# Side-chain swaps in an antibody Fv against a DUF2147 protein

The target is a DUF2147 domain-containing protein from Hyphomicrobiales.

Target sequence: MVWKILSSLIFAGALVTPAFSQTQLMPLAQQAVGVWADENGDSNIKIAPCGQALCGSVVWLKAPTDDAGRPKTDVKNPDKTLRNRPVLGLKIIAGLKFDADNASLKGKVYNADDGKVYDLYLRPAGRTMEVEGCLLQILCDTQTWTRVR

Starting Fv, with VH and VL each numbered sequentially: VH: EVQLQESGPSLVKPSQTLSLTCSVTGDSDTDDSISWIRKFPGNKLEYMGYIVSNGETGYHPSLKSRISITRDTSKNQYYLQLNSVTTEDTATYYCARDNLEYWGQGTSVTVSS VL: DIVLTQSPATLSVTPGDSVSLSCRASQSIGSQLHWYQQKSHESPRLLIKYVYVLMSGIPSRFSGSGSGTDFTLSINSVETEDFGMYFCQQRYNLLITFGGGTKLEIK

The predicted pose of the binder on its target:
């Protein structure tokens, strides 16, 4: 029921097909909640409920300061008034909801490294999560994130 | 509903430039990307490159010195130009959109003297 | 470059047989594997995306499985309209590549 929306509990009248699995799939949203290390180990992202969706925030950086010892800020943001905000604590993922057409959670991600917003697809699988980011539908790249907690 | 159709010459001489047009009909899709793909004799498929809605392009590394993909959004047309062709460029050429979900019918191009 | 190796190159079957087509990637591509059908004199048609998501209008006798490097397209009870070429395609990175194809033909 819980593994892929629903366990496959079967009850056929005279013919019992009792291949009832105790291992059930969690909804993708439940599987995505937690703290994840990005592929290179440069940041940890916390994914948590936010209204009727999931959101993600930077909760750890391997290198939290720039070469001058100051906290890293959002220097690539196209809005100059936002460039001084710290990257640590920044909400970068928004609007994650189930998307059956892509077998994923779908939302948006802001990449502070280039200042761009990507379409985001998350496909959690236990201790790892496939993270696909696409710009303009076809400019796609994929990472594997590892569960921290 | 939305259709793509490739057009252009079926025969091109070596060292010349191959120019193809992809015409999109149906609803306006000026915000979608267009890709060019070719199929060689022997059924090998090669992704050639793309143009996205903001006009940015990207090309297969083996083609980057000879390929140009452009568009005219007022005509809903997209263009492939491949310079300095050889017989190895003989293929069926396709345009495709929506992340390779919708394909044109293809146009056969032979490069021969 | 991510190389996709399809096997067998040709598969000869009788309508009603069930078949499996293999695609192997030269490195792990997670679930970024898609399947196309191309019949004679037609353009490629997307059958399945992300390993197992069946496209609208594709019969339920088609299914996909696998992850990482080894992927399978299965056809349960082949019908005469199923004969043709089958290609796998990856989008793990920007350099999109296709497999060499499997020809499904009548025995």
């Amino acid at each position: 029921m819980v593994w892929k929306i629903l366990s496959s509990l079967i009850f056929a009248g005279a013919l019992v097909t009792p291949a009832f699995s105790q291992t059930q799939l969690m909804p993708l949203a439940q599987q995505a909640v937690g703290v994840w290390a990005d592929e290179n180990g440069d940041s940890n992202i916390k994914i948590a409920p936010c209204g009727q969706a999931l959101c993600g925030s930077v909760v750890w950086l391997k290198a939290p300061t720039d070469d001058a010892g100051r906290p890293k800020t959002d220097v690539k943001n196209p809005d100059k008034t936002l460039r001084n905000r710290p990257v640590l604590g920044l909400k970068i993922i928004a609007g994650l909801k189930f998307d059956a057409d892509n077998a994923s959670l779908k939302g948006k991600v802001y990449n502070a490294d280039d200042g761009k917003v990507y379409d985001l697809y998350l496909r959690p699988a236990g201790r790892t999560m496939e993270v696909e980011g696409c710009l303009l539908q076809i400019l796609c790249d994929t990472q594997t994130w590892t569960r921290v907690r | 509903e939305v259709q793509l159709q490739e057009s252009g010459p079926s025969l091109v001489k070596p060292s010349q430039t191959l120019s193809l047009t992809c015409s999109v009909t149906g609803d306006s899709d000026t915000d979608d990307s267009i890709s060019w793909i070719r199929k060689f004799p022997g059924n090998k498929l090669e992704y050639m490159g793309y143009i996205v809605s903001n006009g940015e392009t990207g090309y297969h590394p083996s083609l980057k010195s000879r390929i140009s993909i452009t568009r005219d959004t007022s005509k809903n047309q997209y263009y492939l130009q491949l310079n300095s062709v050889t017989t190895e460029d003989t293929a069926t050429y396709y345009c495709a959109r929506d992340n390779l979900e919708y394909w044109g019918q293809g146009t056969s191009v032979t490069v021969s003297s | 470059d991510i190389v996709l190796t399809q096997s067998p190159a040709t598969l000869s079957v009788t309508p009603g047989d069930s078949v499996s087509l293999s695609c192997r990637a030269s490195q792990s591509i997670g679930s970024q594997l898609h399947w196309y059908q191309q019949k004679s004199h037609e353009s490629p048609r997307l059958l399945i995306k992300y390993v197992y998501v069946l496209m609208s209008g594709i019969p339920s006798r088609f299914s996909g499985s696998g992850s990482g490097t080894d992927f399978t397209l299965s056809i349960n009870s082949v019908e005469t309209e199923d004969f043709g070429m089958y290609f796998c395609q990856q989008r793990y990175n920007l350099l999109i590549t296709f497999g060499g194809g499997t020809k499904l033909e009548i025995k």

The structures and the effects on binding all come from computation, not from experiment.

## VH S53Y

If we introduce VH S53Y, what we see is looser predicted binding than for the starting design, which remains the current lead. VH Ser53, in CDR-H2, only grazes target Leu136. Tyrosine could in principle offer that leucine a broad nonpolar face, but the variant cannot be placed on the target with confidence. The position may suit a small side chain better than a ring.

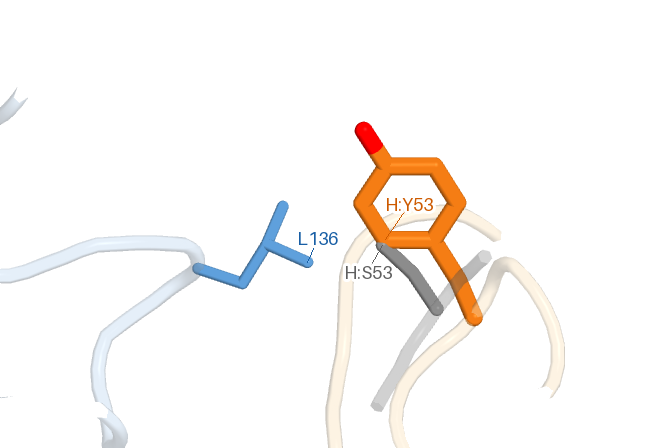
VH S53Y laid onto the earlier design's pose near target Leu136, with the old side chain in gray, the new one in orange and the target's residues in blue. In every panel, a dashed line is a polar contact in that particular model; the text counts only contacts that most of the models share.

## VL S31G

Bearing the VL S31G substitution, the binder is predicted to bind the target less strongly, and the swap is dropped. VL Ser31, in CDR-L1, hydrogen-bonds to target Glu130 through both its backbone and its side chain. Glycine removes the hydroxyl and makes the backbone more flexible. Either could disturb this grip on the carboxylate, although the variant's pose is too uncertain to tell.

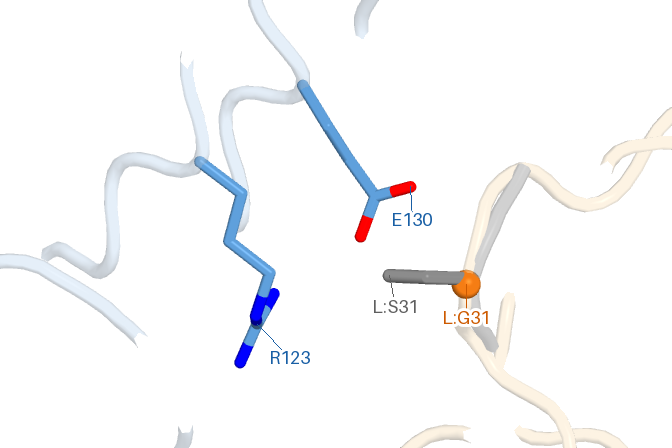
VL S31G laid onto the earlier design's pose, with target Arg123 and Glu130.

## VL S31Y

With VL S31Y, predicted binding comes out weaker than for the current lead, so the serine stays. Tyrosine has a hydroxyl too, but carries it at the far end of a rigid ring, and no reliable pose emerges. Taken with the glycine result, this suggests that target Glu130 is best served by a short donor held close to the binder's backbone.

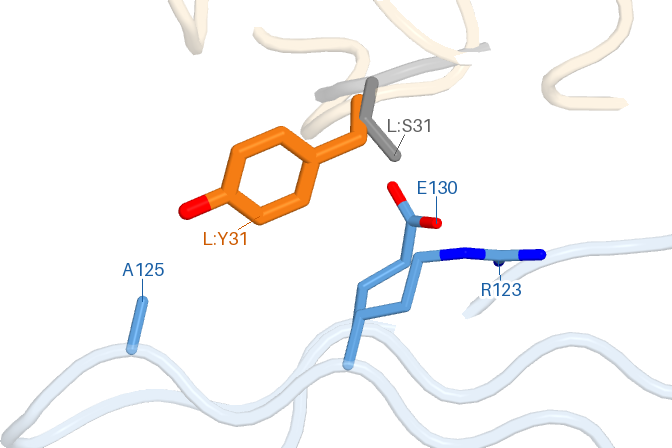
VL S31Y with target Arg123, Ala125 and Glu130.

## VH D98E / VL I29L

Predicted affinity for the VH D98E / VL I29L variant stays about the same, and neither swap is kept. VH Asp98, in CDR-H3, brushes target Gln137, whereas the longer glutamate finds no lasting partner. At VL position 29, leucine skims target Glu130 as lightly as isoleucine does. Elsewhere, VH Asp31 comes to rest against target Gln137 and VH Val52 against target Ile138, with no net gain from these conservative changes.

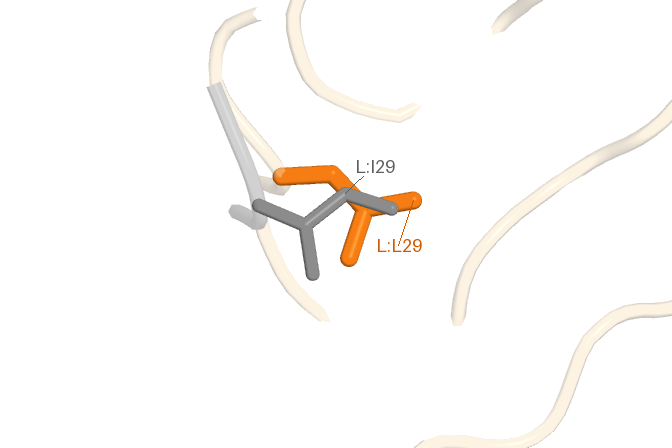
VL I29L, with no target residue near enough to be drawn.

## VL Q32K / VL Y50S

Versus the current lead, VL Q32K / VL Y50S is predicted to bind far worse and is set aside. VL Gln32 hydrogen-bonds to target Glu130, Glu132 and Thr142. VL Tyr50, in CDR-L2, lies against target Asn102, Arg123 and Glu132 and also hydrogen-bonds to that glutamate. Lysine might seem a match for two acidic neighbors, but it lacks the amide's geometry, and serine has none of the ring's reach. The variant has no dependable pose, and the loss cannot be divided between the swaps.

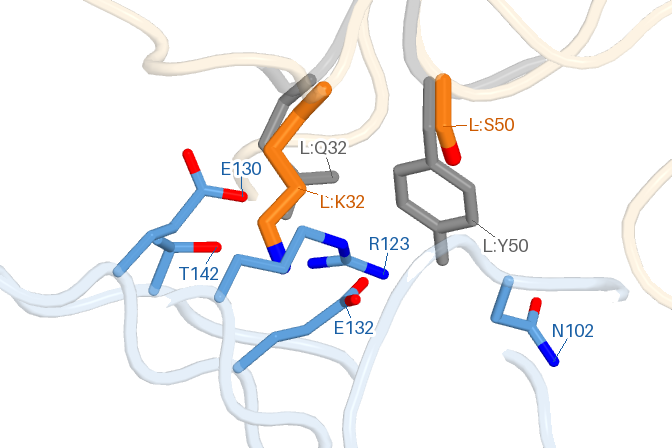
VL Q32K / VL Y50S laid onto the earlier design's pose, with target Asn102, Arg123, Glu130, Glu132 and Thr142.

## VL L94V

With VL L94V, the modelled binder appears to bind the target about as tightly, and the current lead stands. In CDR-L3, valine sits against target Leu139 just as leucine does. Backbone-to-backbone hydrogen bonds also appear, from VL Val94 to target Cys140 and from VL Tyr92 to target Thr142, yet bring no clear benefit. Either aliphatic side chain seems adequate here.

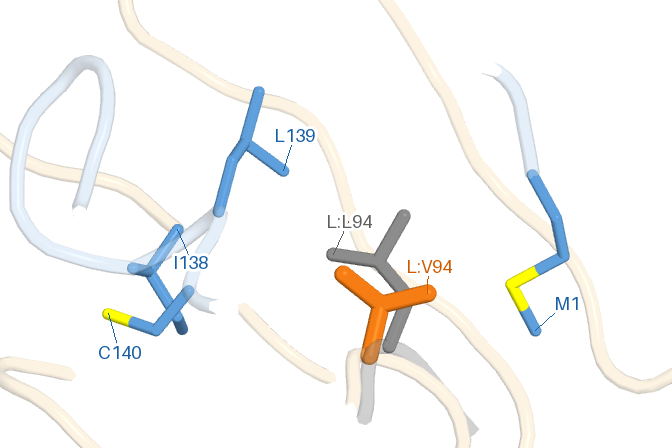
VL L94V with target Met1, Ile138, Leu139 and Cys140.

## VH S33I / VH Y50T

If we introduce VH S33I / VH Y50T, the prediction is much looser binding, and both swaps are discarded. VH Ser33 rests on target Ile138, and VH Tyr50 on target Leu139. Isoleucine adds branched bulk at the first contact, while threonine takes the aromatic surface from the second. Crowding or lost coverage of this hydrophobic pair could be responsible, but the new pose is too doubtful to say.

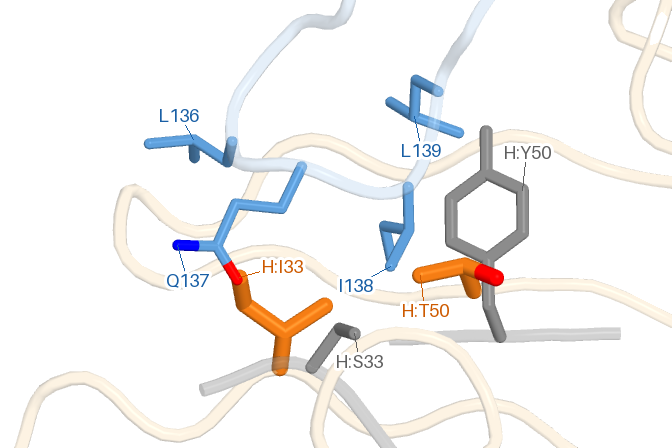
VH S33I / VH Y50T with target Leu136, Gln137, Ile138 and Leu139.

## VH I34W / VL Y52S

Bearing VH I34W / VL Y52S, the binder is predicted to bind the target more strongly, and this design becomes the current lead. Neither new side chain makes a sustained contact with the target. VH position 34 has none to begin with, and VL position 52 gives up the tyrosine's contact with target Ala103.

The gains lie in CDR-H1, where VH Asp32 now presses against target Leu136 and Gln137, and the backbone of VH Ser33 hydrogen-bonds to Gln137. The tryptophan may reposition this loop from behind, or losing the tyrosine may let the Fv settle differently. Neither swap is tested alone, so the credit belongs to the pair.

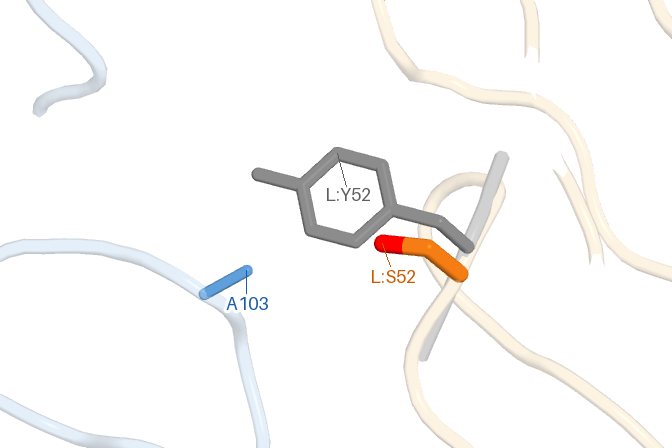
VL Y52S with target Ala103.

## VH D31P / VH Y50F

With VH D31P / VH Y50F, predicted binding comes out far weaker than for the current lead, which is retained. VH Asp31 has only a glancing contact with target Gln137, while VH Tyr50 now covers both target Ile138 and Leu139. Phenylalanine keeps the ring and loses only the hydroxyl, whereas proline restricts the CDR-H1 backbone. A distorted loop is plausible, but no trustworthy pose confirms it, and the hydroxyl may matter too.

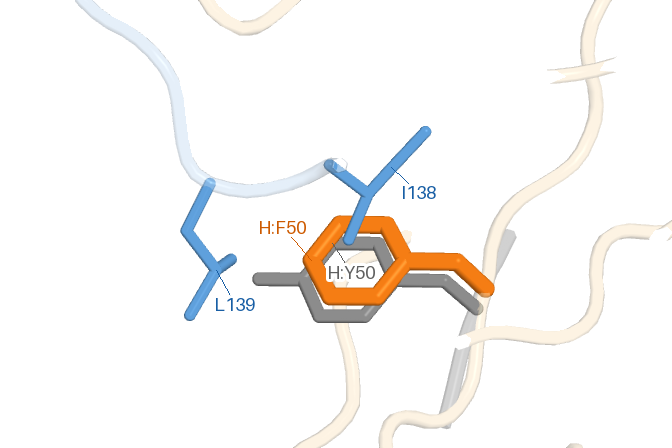
VH Y50F with target Ile138 and Leu139.

## VL Q32H / VL V53R

Predicted affinity for the VL Q32H / VL V53R variant goes down sharply, and it is not carried forward. In the current lead, VL Gln32 hydrogen-bonds to target Glu130 and Glu132, and VL Val53 nestles against target Asp101 and Ala103. Histidine holds its donors in a rigid ring that may not span both glutamates. Arginine could pair with Asp101 but may be too long for a site that fits valine. The variant's placement is uncertain, so both explanations are tentative.

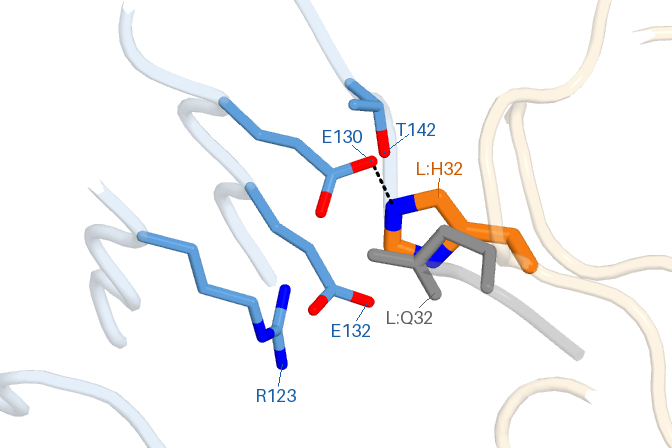
VL Q32H with target Arg123, Glu130, Glu132 and Thr142.

## VH N54V / VL Q32E

Versus the current lead, VH N54V / VL Q32E is expected to bind far worse, so neither swap stays. VH Asn54 lies against target Leu136, a reasonable neighbor for valine. Glutamate at VL position 32, however, replaces a hydrogen-bond donor with a negative charge beside target Glu130 and Glu132. Repulsion is a likely contributor, though no credible pose shows it. Lysine, histidine and glutamate all accompany large predicted losses here, which points toward glutamine, but each comes with a second swap.

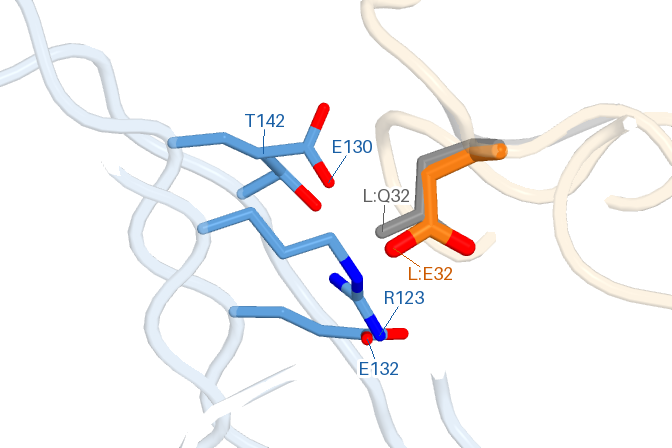
VL Q32E laid onto the earlier design's pose, with target Arg123, Glu130, Glu132 and Thr142.

## VL G30L

With VL G30L, the binder appears in the model to bind the target more tightly, and the swap joins the current lead. VL Gly30 scarcely reaches target Glu130, whereas leucine lies against it. Glutamate has nonpolar carbons behind its charged tip, so leucine can probably add contact while leaving the carboxylate to VL Ser31 and Gln32. Replacing glycine may also steady CDR-L1.

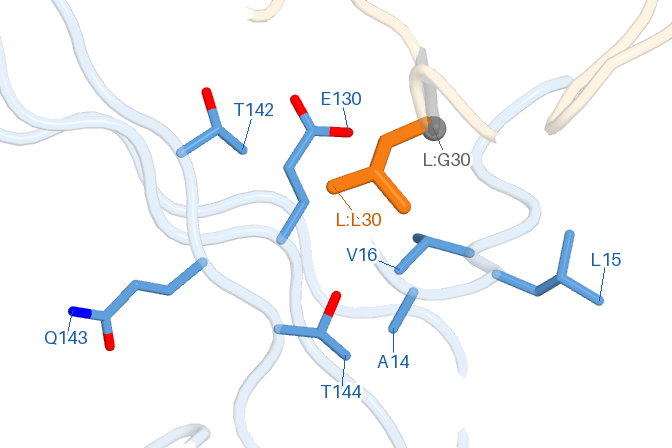
VL G30L, with the old binder laid onto the new pose and target Ala14, Leu15, Val16, Glu130 and Thr142 among the residues drawn.

## VH S53Y in a different background

If we introduce VH S53Y into the updated lead, we see much looser predicted binding, and the serine is kept. This time a pose is available, and the tyrosine makes no more of target Leu136 than serine does. Its neighbor VH Val52 loses contact with target Leu139, while VL Arg91 gains one with target Cys140. The ring seems to disturb existing hydrophobic packing without supplying its own.

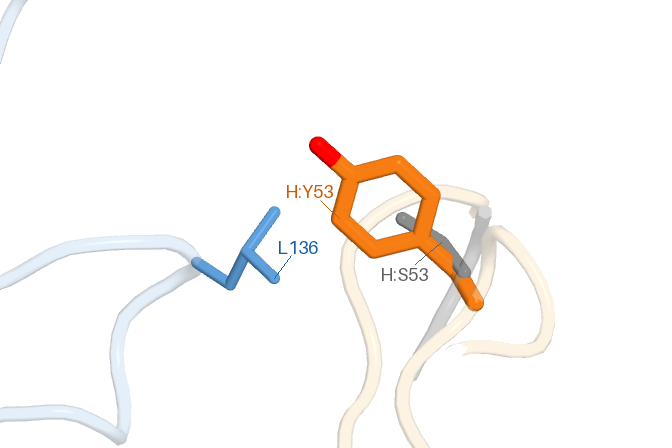
VH S53Y with target Leu136.

## VH D32Y

Bearing the VH D32Y substitution, the binder is computed to bind the target far less strongly, and the current lead is unchanged. VH Asp32 fits against target Leu136 and Gln137. Tyrosine loses the leucine and only brushes the glutamine. The short aspartate probably suits the shape of this loop, so a larger side chain yields less contact.

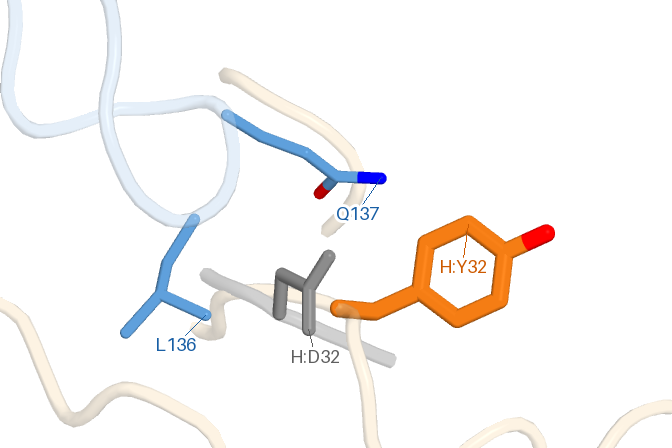
VH D32Y with target Leu136 and Gln137.

## VH S53R / VL K49V

With VH S53R / VL K49V, predicted binding comes out much weaker than for the current lead, and the pair is dropped. VL Lys49, a framework residue, hydrogen-bonds to the backbone of target Asp101, which a valine side chain cannot do. Arginine again puts bulk at VH position 53, where serine just skirts target Leu136. The pose is unreliable, and either swap or both could account for the loss.

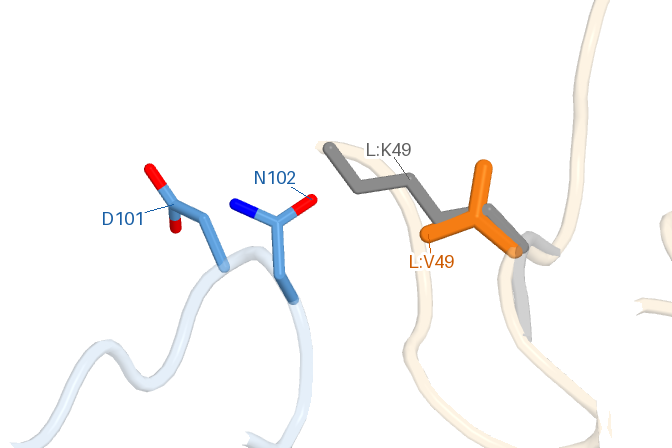
VL K49V laid onto the earlier design's pose, with target Asp101 and Asn102.

## The resulting design

The best design overall carries VH I34W / VL Y52S / VL G30L. It is predicted to bind far better than the starting Fv, with moderate confidence in the modelled interface.

Final sequence: VH: EVQLQESGPSLVKPSQTLSLTCSVTGDSDTDDSWSWIRKFPGNKLEYMGYIVSNGETGYHPSLKSRISITRDTSKNQYYLQLNSVTTEDTATYYCARDNLEYWGQGTSVTVSS VL: DIVLTQSPATLSVTPGDSVSLSCRASQSILSQLHWYQQKSHESPRLLIKYVSVLMSGIPSRFSGSGSGTDFTLSINSVETEDFGMYFCQQRYNLLITFGGGTKLEIK

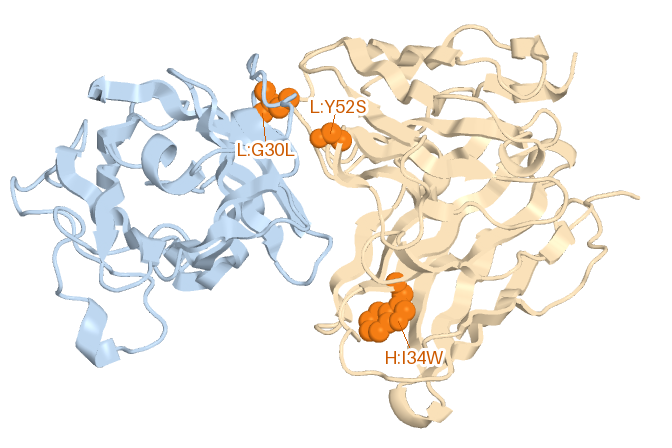
The whole final complex, with the target in pale blue, the binder in pale orange and the side chains that differ from the start as orange spheres.

## What this target wants from a binder

At the target's acidic strand residues, the predictions favor well-placed hydrogen-bond donors from VL. Ser31 holds target Glu130, Gln32 bridges Glu130 and Glu132, and Tyr50 and Arg91 engage Glu132, the arginine through a salt bridge. Nonpolar VL Leu30 adds contact with Glu130. VL Tyr92 rests on target Thr142 and bonds to the backbone of target Gly13, while VL Lys49 and Val53 meet the target around Asp101.

Across target Leu136 to Leu139, they favor close packing. VH Tyr50 and Val52 supply aromatic and aliphatic surface, helped by leucine or valine at VL position 94. Compact VH Asp32 and Asn54 fit against target Leu136, and VH Ser33 and Asp98 hydrogen-bond to target Gln137. VH Trp34 and VL Ser52 are favored as a pair, apparently acting indirectly.

The predictions argue against bulk at VH position 53, tyrosine at VH position 32, and glycine or tyrosine at VL position 31. On the weaker evidence of paired swaps, they also discourage replacing VL Gln32, VL Lys49 or Tyr50 in either chain.